A glutamate on a helix of the target, a stress-response A/B barrel domain-containing protein from Dikarya, stood out among the proline, alanine and serine side chains near it. Against this helix lay an 89-residue helical minibinder.

Target sequence: MAPVTRFAAFKYKPGTTNEQKRASLDGLIKLYEDNAHMVDVGPRGGANNSTEGFDKGFDVVFTVVFKSKAHRDEFVPDPAHLAYKESIMSIVEDVIVYDYEEGVFGY

Starting binder sequence: ELSKEEREKLLKEANKEIDALKELYVILGENATLKDVEEIQKKRNEMLFKYAKAARESPEILAKMEEFIALGGIFHEIAKAAEERAAKQ

A model of the two together, with the target as the first chain:
């Protein structure tokens, strides 16, 4: 079964403190630790340090490799994932999420 | 893994907490302060994480979490209004 890679990026609201950012990061790490049976790799990520002006204002990125499409589909409605998403809404202005299979472009 | 009795107890607690939050949103509504919003966000987070593990084993608790998350739209409107009122001062 083909792995599925999730790419996610957060754009923090103005005024979000470093303490809030750390808590959201720790929460994300715990979320994937508690769901390690679904995951091959990650979360891996870091704060944006791009200098070319193409970051669209996004602050941090994370990647995760799910073991399969079925595991990604199990993760999406998982109550811990829903709780995490709701918990960060007070500090996140915008989110990008793409899910893809490595090497599959359709062209 | 939770017993049937433990699941029923948690469901009763979840129903009470959801009802309490619904009442709080009605009471505060257009009068919520930024401090009210912060306290409510903390309570919302505590509830979500408290019941998330049980929700994996109980469709009824999962449905309650989903009901609570759906109420989040009302909370986010209350929070936005409080921020706008504070910015005008």
């Amino acid at each position: 079964m083909a792995p599925v890679t999730r790419f996610a990026a957060f754009k923090y609201k103005p005024g979000t403190t470093n303490e809030q950012k750390r808590a959201s990061l720790d929460g994300l790490i715990k979320l994937y630790e508690d769901n390690a049976h679904m995951v091959d790799v990650g979360p891996r990520g870091g704060a944006n340090n791009s200098t070319e002006g193409f970051d669209k204002g996004f602050d941090v990125v994370f990647t995760v490799v799910f073991k399969s499409k079925a595991h990604r589909d199990e993760f999406v409605p998982d109550p811990a994932h829903l709780a995490y998403k709701e918990s960060i809404m007070s500090i996140v202005e915008d989110v990008i999420v793409y899910d893809y299979e490595e090497g599959v472009f359709g062209y | 893994e939770l017993s049937k009795e433990e699941r029923e107890k948690l469901l009763k607690e979840a129903n009470k907490e959801i009802d309490a939050l619904k009442e709080l949103y009605v009471i505060l509504g257009e009068n919520a302060t930024l401090k009210d919003v912060e306290e409510i966000q903390k309570k919302r987070n505590e509830m979500l994480f408290k019941y998330a593990k049980a929700a994996r084993e109980s469709p009824e608790i999962l449905a309650k979490m989903e009901e609570f998350i759906a109420l989040g739209g009302i909370f986010h409107e209350i929070a936005k209004a409080a921020e706008e009122r504070a910015a005008k001062q």

Every structure and effect described here came from computational prediction, and none was confirmed by experiment.

The glutamate, target Glu86, formed a salt bridge with binder Arg44 and a hydrogen bond with binder His76. Farther along, the binder's second helix covered target Ala83 and Pro79, and its Arg56 paired with target Asp78. Each candidate was made by swapping residues in the incumbent, the best binder up to that point.

The first candidate combined F49E, A52S, A54V and K88Q. On the binder's second helix, Phe49 had rested against target Ala83, Tyr84 and Ser87, and Ala52 against target Pro79; the other two positions had no stable contact. The bottom line was poorer predicted binding. The candidate could not be placed reliably on the target. Putting a charge and a hydroxyl into nonpolar packing may have been costly, although no single swap could be blamed.

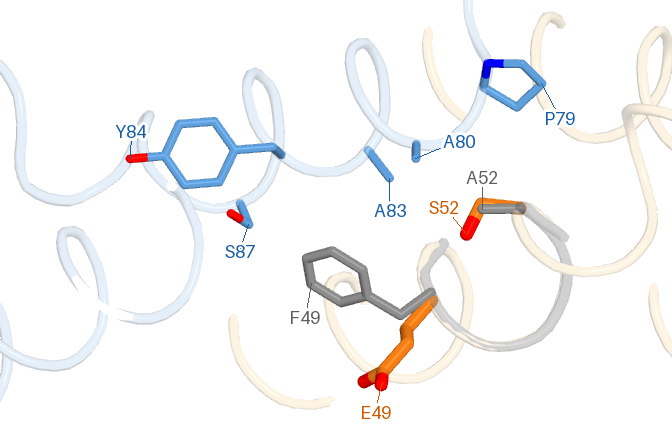
A52S and F49E near target Pro79, Ala83, Tyr84 and Ser87, with old side chains in gray, new ones in orange and target residues in blue. In every panel, a dashed line is a polar contact in that particular model; the discussion ignores those that don't recur across predictions.

A52Y, made alone, replaced the methyl group that had touched target Pro79 with a large aromatic side chain. After this swap, the binder showed a loss in predicted affinity relative to the incumbent. No dependable binding arrangement emerged, suggesting that the helices approached too closely here to admit a ring.

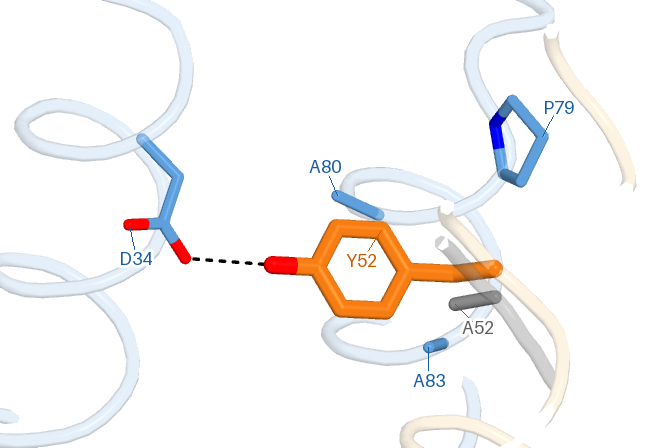
A52Y beside target Asp34, Pro79, Ala80 and Ala83.

I69F altered the binder's third helix, where Ile69 had only grazed target Leu82 and Glu86. In this variant, the modeled interaction was weakened. Its position on the target was uncertain, but the light contact had perhaps left less room than a rigid phenyl ring required.

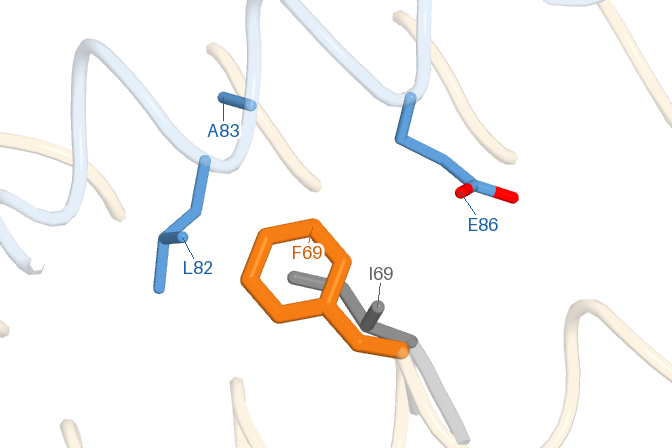
I69F overlaid on the earlier design's pose, with target Leu82, Ala83 and Glu86.

L48H, L62V and M65Y came together. Binder Leu48 had lain against target Ala83 and Glu86, Leu62 against target Pro79, and Met65 against target Pro79 and Ala83. Modeling suggested that the binder lost affinity, and it gave no trustworthy complex. Polar rings may have fitted this patch less well than pliable nonpolar chains.

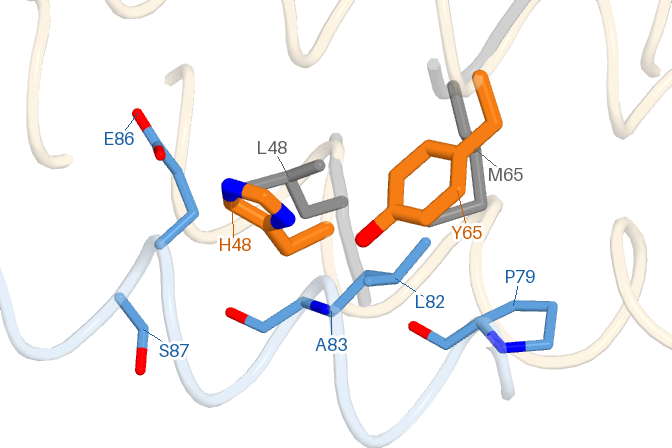
L48H and M65Y overlaid on the earlier design's pose, near target Pro79, Ala83 and Glu86.

R44K, F49Y and A55L changed, respectively, the salt bridge partner of target Glu86, the ring over target Ala83 and a small residue touching target Pro79. This candidate was predicted to bind worse, so the starting design remained the incumbent. No clear docking was found. Lysine's shorter reach or leucine's bulk could have been responsible, but the swaps were not separated.

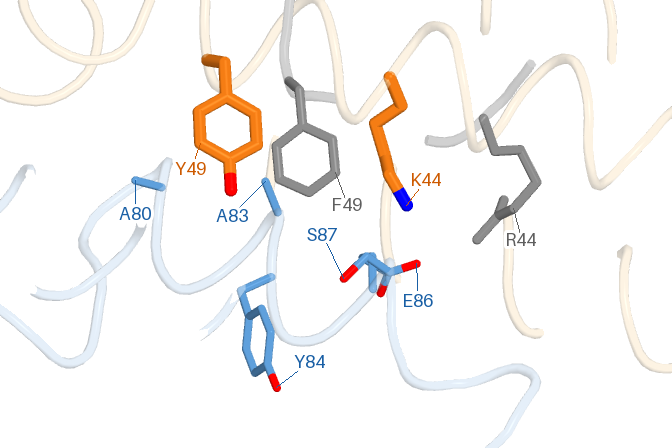
F49Y and R44K with target Ala83, Tyr84, Glu86 and Ser87.

N45I replaced a polar residue on the second helix that had leaned on target Ser87. The result was improved predicted binding, and the candidate became the incumbent. Binder Ile45 reached both Glu86 and Ser87 of the target, probably covering their carbon atoms without the cost of stripping water from an amide. The gain came even though binder Leu62 lost contact with target Pro79, and binder His76 with target Met89.

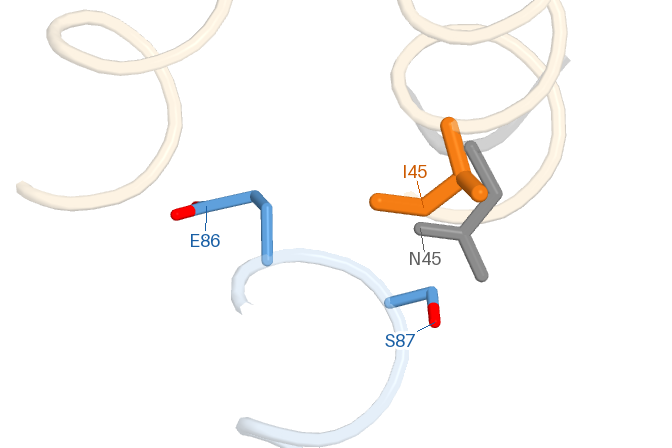
N45I beside target Glu86 and Ser87.

R44K, F49M and M65L each kept the general character of a side chain. Binder Arg44 had paired with target Glu86, Phe49 had covered target Ala83, Tyr84 and Ser87, and Met65 had met target Pro79. After these swaps, computed affinity fell far below the incumbent's. The binder had no well-defined placement, which suggested that shape mattered as well as charge and hydrophobicity.

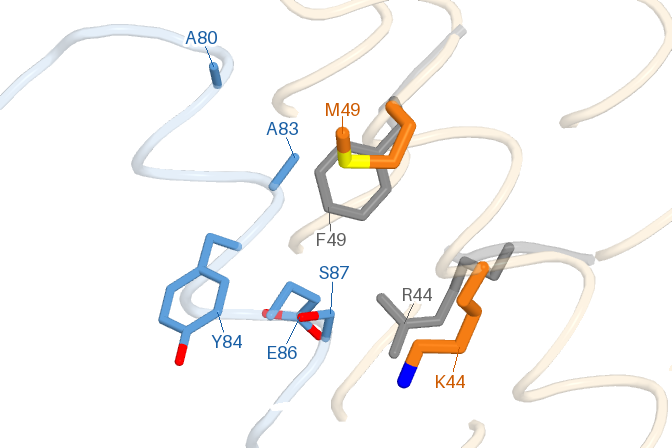
F49M and R44K overlaid on the earlier design's pose, with target Ala83, Tyr84, Glu86 and Ser87.

F49Y by itself added a hydroxyl to the ring lying on target Ala83, Tyr84 and Ser87. In this variant, the predicted interaction was preserved, and the incumbent stayed. Binder Tyr49 made a hydrogen bond to target Ser87 but no longer pressed on target Tyr84, changes that may have offset each other.

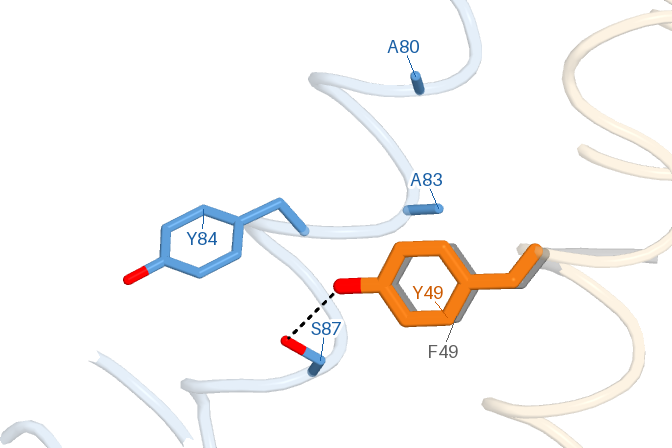
F49Y with target Ala80, Ala83, Tyr84 and Ser87.

I45K and A52Y were then paired. Binder Ile45 had contacted target Glu86 and Ser87, while Ala52 had nestled against target Pro79 and Ala80. Modeling suggested that the binder lost much of its affinity, and it left the bound geometry unresolved. Lysine might in principle have paired with the glutamate, but its effect could not be separated from that of a tyrosine already unfavorable alone.

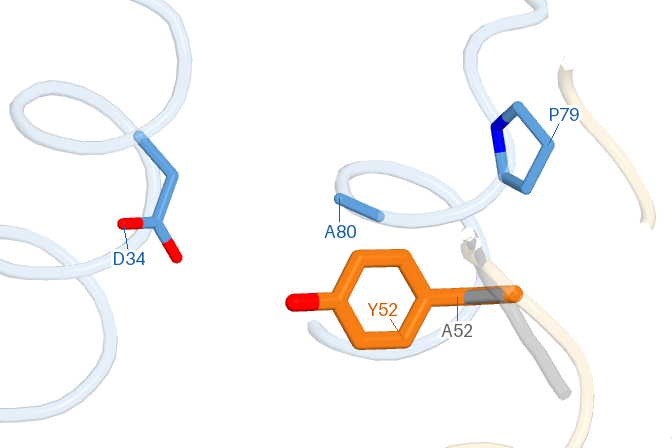
A52Y near target Asp34, Pro79 and Ala80.

H76R changed a third-helix histidine that no longer held any steady contact with the target. This candidate was predicted to bind better and took over as incumbent. Binder Arg76 formed a salt bridge with target Glu86 and lay against target Met89. Longer than histidine and more reliably charged, arginine apparently suited the distance to the glutamate, which now had partners on both binder helices at the interface.

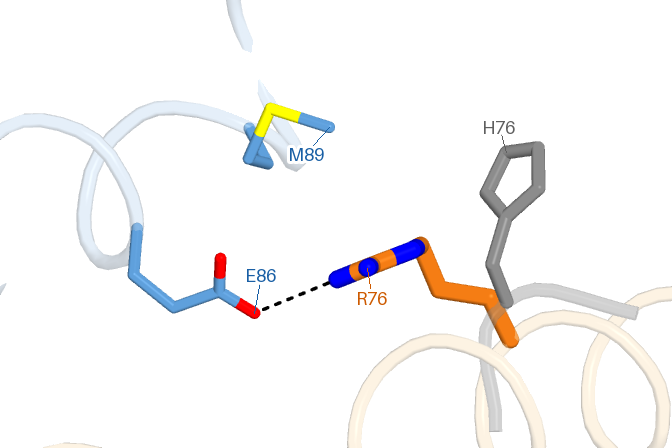
H76R with target Glu86 and Met89.

M65I and E66K altered neighbors on the third helix. Binder Met65 had touched target Pro79, whereas Glu66 had made no lasting contact. The net effect was improved predicted binding, and both swaps were carried forward. Neither new residue engaged the target steadily. Elsewhere, binder Ile69 settled onto target Leu82, and binder Arg44 lost its packing against target Glu86. A small repositioning or the charge reversal might have helped, but the contacts offered no clear explanation.

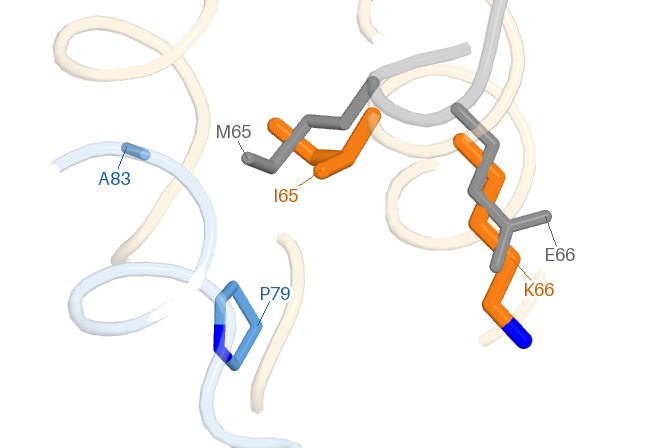
M65I and E66K with target Pro79 and Ala83.

Another candidate carried F49V, A52Q, R56Y and I69K. Binder Phe49 and Ala52 had covered the target helix from Pro79 to Ser87, and binder Ile69 had met target Leu82 and Glu86. Binder Arg56 had bonded to target Asn35 and Asp78 while resting on Pro79. After these swaps, the binder showed a large loss in predicted affinity and could not be docked with confidence. Removing a salt bridge, shrinking the aromatic residue and crowding the alanine site were all plausible contributors.

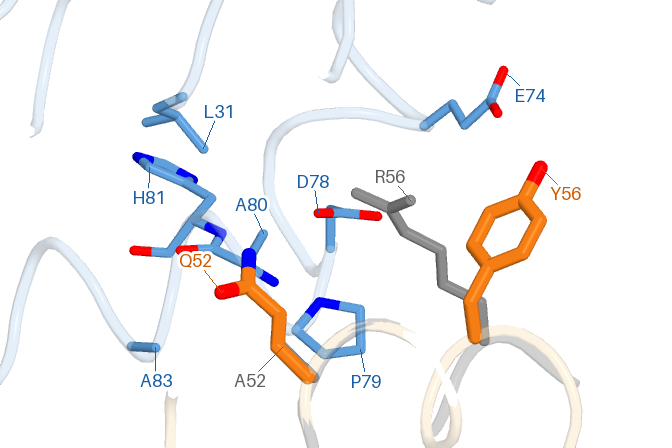
R56Y and A52Q overlaid on the earlier design's pose, near target Asp78, Pro79, Ala80 and Ala83.

I65M, F68I and I74L involved third-helix residues that had no stable contact with the target. In this variant, the modeled interaction was strengthened, making it the incumbent. The restored binder Met65 touched target Pro79 again, binder Arg44 regained its packing on target Glu86, and binder Ile69 drew away from target Leu82. Since methionine had been removed in one improvement and restored in another, the accompanying swaps may have mattered more, here perhaps through the binder's internal packing.

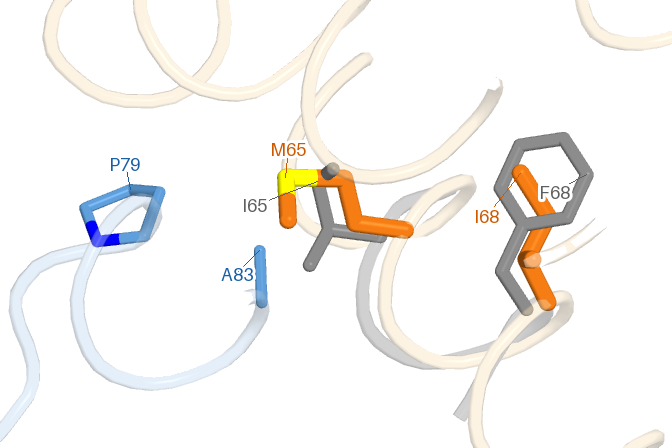
I65M and F68I with target Pro79 and Ala83.

F49Y was tried in this new background, where binder Phe49 still lay on target Ala83, Tyr84 and Ser87. Modeling suggested that the binder retained its affinity, and the swap was not adopted. Tyr49 kept only the contact with target Ala83, implying that an aromatic ring over that alanine counted for more than its peripheral contacts.

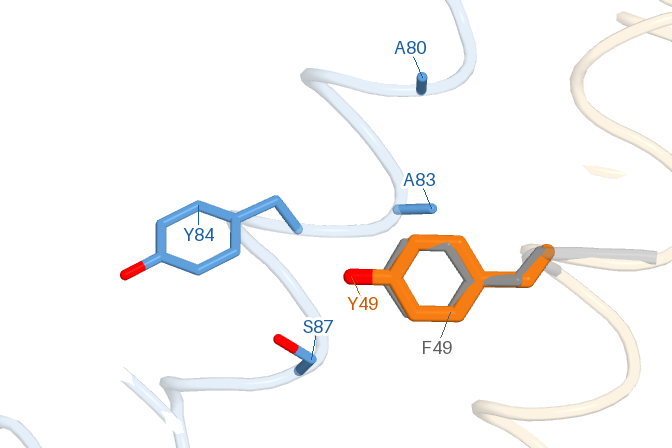
F49Y beside target Ala80, Ala83, Tyr84 and Ser87.

E83K reversed the charge of the binder's own Glu83, a third-helix residue without a steady target partner. This candidate was predicted to bind about as well as the incumbent, which remained in place. The lysine found no partner either, as might be expected outside the interface.

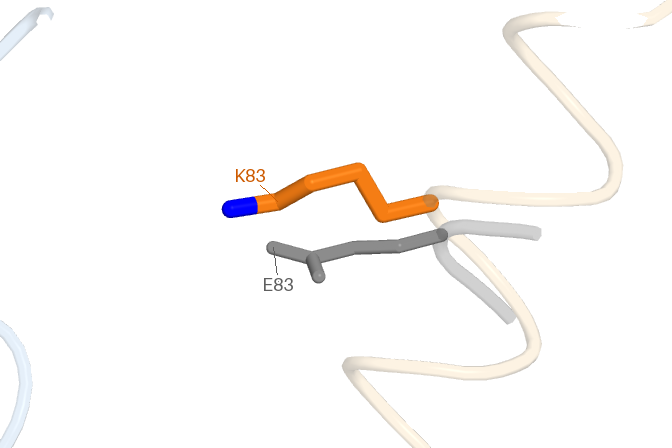
E83K on the binder, with no target residue close enough to be drawn.

I40V, F49Y, G73P and E83K were then combined. Of the old binder residues, only Phe49 had engaged the target, at Ala83, Tyr84 and Ser87. The bottom line was improved predicted binding, and all four swaps entered the incumbent. Binder Tyr49 rested on target Ala83, binder Lys83 just brushed target Pro14, and Val40 and Pro73 made no persistent contact. Because F49Y and E83K had each been neutral alone, the gain probably arose from the other swaps or from the combination. Proline can bend a helix and might have adjusted the binder's shape, but the contacts did not reveal the cause.

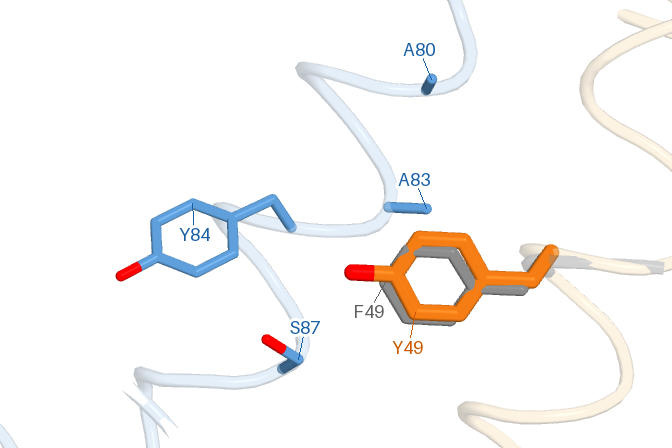
F49Y near target Ala80, Ala83, Tyr84 and Ser87.

I45Y put a ring where binder Ile45 had met target Glu86 and Ser87. After this swap, the binder showed a loss in computed affinity relative to the incumbent. Tyr45 touched the same target residues, so the difference presumably lay in the quality of fit, with a compact nonpolar side chain better suited to the space.

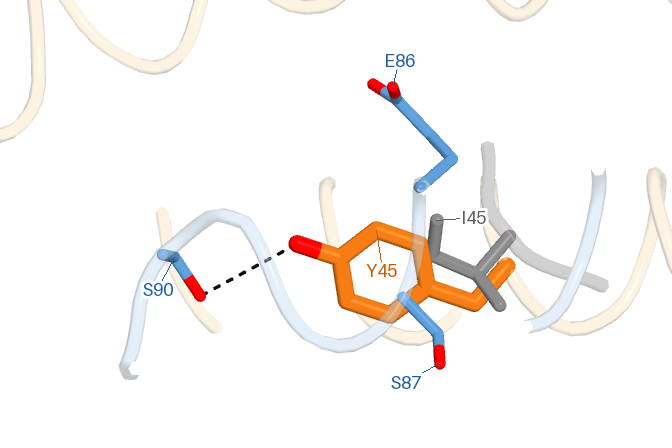
I45Y with target Glu86, Ser87 and Ser90.

I45N, Y49Q, I68E and R76H restored two starting residues and introduced two polar ones. Binder Ile45 had touched target Glu86 and Ser87, Tyr49 target Ala83, and Arg76 target Glu86 and Met89; Ile68 had no regular target contact. In this variant, the predicted interaction was greatly weakened. Asn45 retained only target Ser87, Gln49 scarcely reached target Ala83, and His76 offered target Glu86 a hydrogen bond in place of a salt bridge. New contacts from binder Arg56 to target Asn35 and from binder Ile69 to target Leu82 did not compensate. Undoing two individually favorable swaps likely explained part of the loss, and Glu68 may also have disturbed the binder's fold.

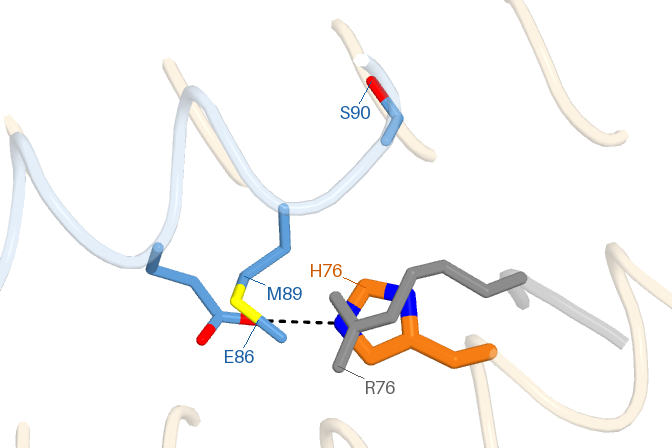
R76H with target Glu86, Met89 and Ser90.

L48Y, A52F and R56S ran along one face of the second helix. Binder Leu48 had contacted target Ala83 and Glu86, Ala52 target Pro79 and Ala80, and Arg56 target Asp78 and Pro79. Modeling suggested that the binder lost a great deal of affinity, and it produced no credible placement. The rings probably crowded the closely spaced helices, while serine could not have maintained the salt bridge, although their separate effects remained unknown.

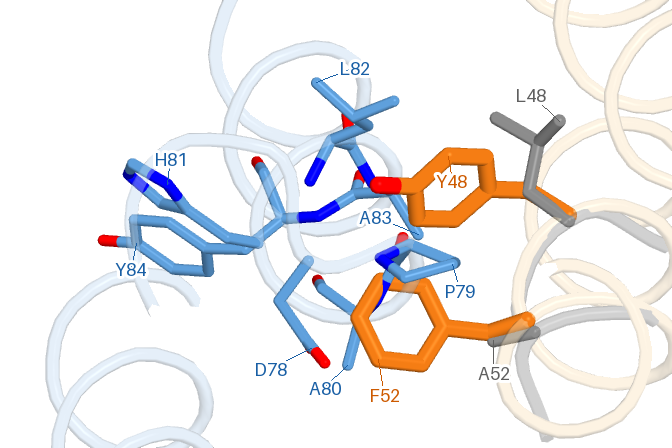
A52F and L48Y overlaid on the earlier design's pose, near target Asp78, Pro79, Ala80 and Ala83.

The best design overall was the incumbent established by I40V, F49Y, G73P and E83K, which also carried N45I, E66K, F68I, I74L and H76R. It was predicted to bind far better than the starting design, and its interface was modeled with confidence.

Final binder sequence: ELSKEEREKLLKEANKEIDALKELYVILGENATLKDVEEVQKKRIEMLYKYAKAARESPEILAKMKEIIALGPLFREIAKAAKERAAKQ

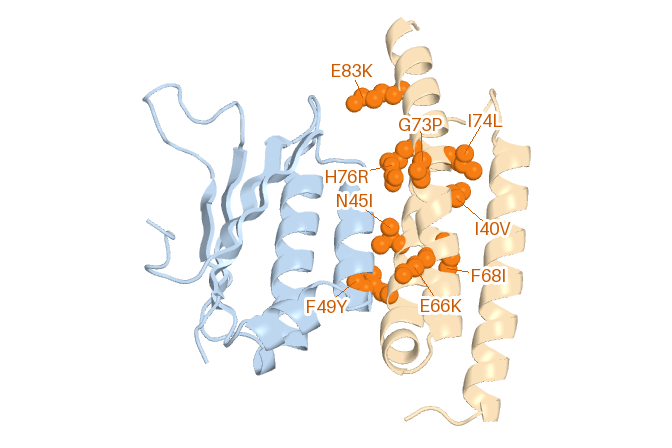
The whole final complex, with the target in pale blue, the binder in pale orange and side chains that differ from the start as orange spheres.

The predictions favored a binder that laid a closely fitted, largely nonpolar strip along the target helix, with positive charges at either end. At one end, binder Arg44 and Arg76 formed salt bridges with target Glu86; at the other, binder Arg56 paired with target Asp78. Between them, binder Ile45 and Leu48 supplied aliphatic packing around target Ala83, Glu86 and Ser87, and either phenylalanine or tyrosine at binder position 49 covered target Ala83. Small binder residues Ala52 and Ala55, together with the flexible Met65, accommodated target Pro79, while binder Ile69 flanked target Glu86.

Single swaps gave the clearest support for isoleucine at binder position 45 and arginine at 76, and they argued against aromatic bulk at 45, 52 and 69. Combined swaps suggested, less directly, that a binder should also avoid losing the ring at 49, placing a ring at 48 or giving up the arginines at 44 and 56.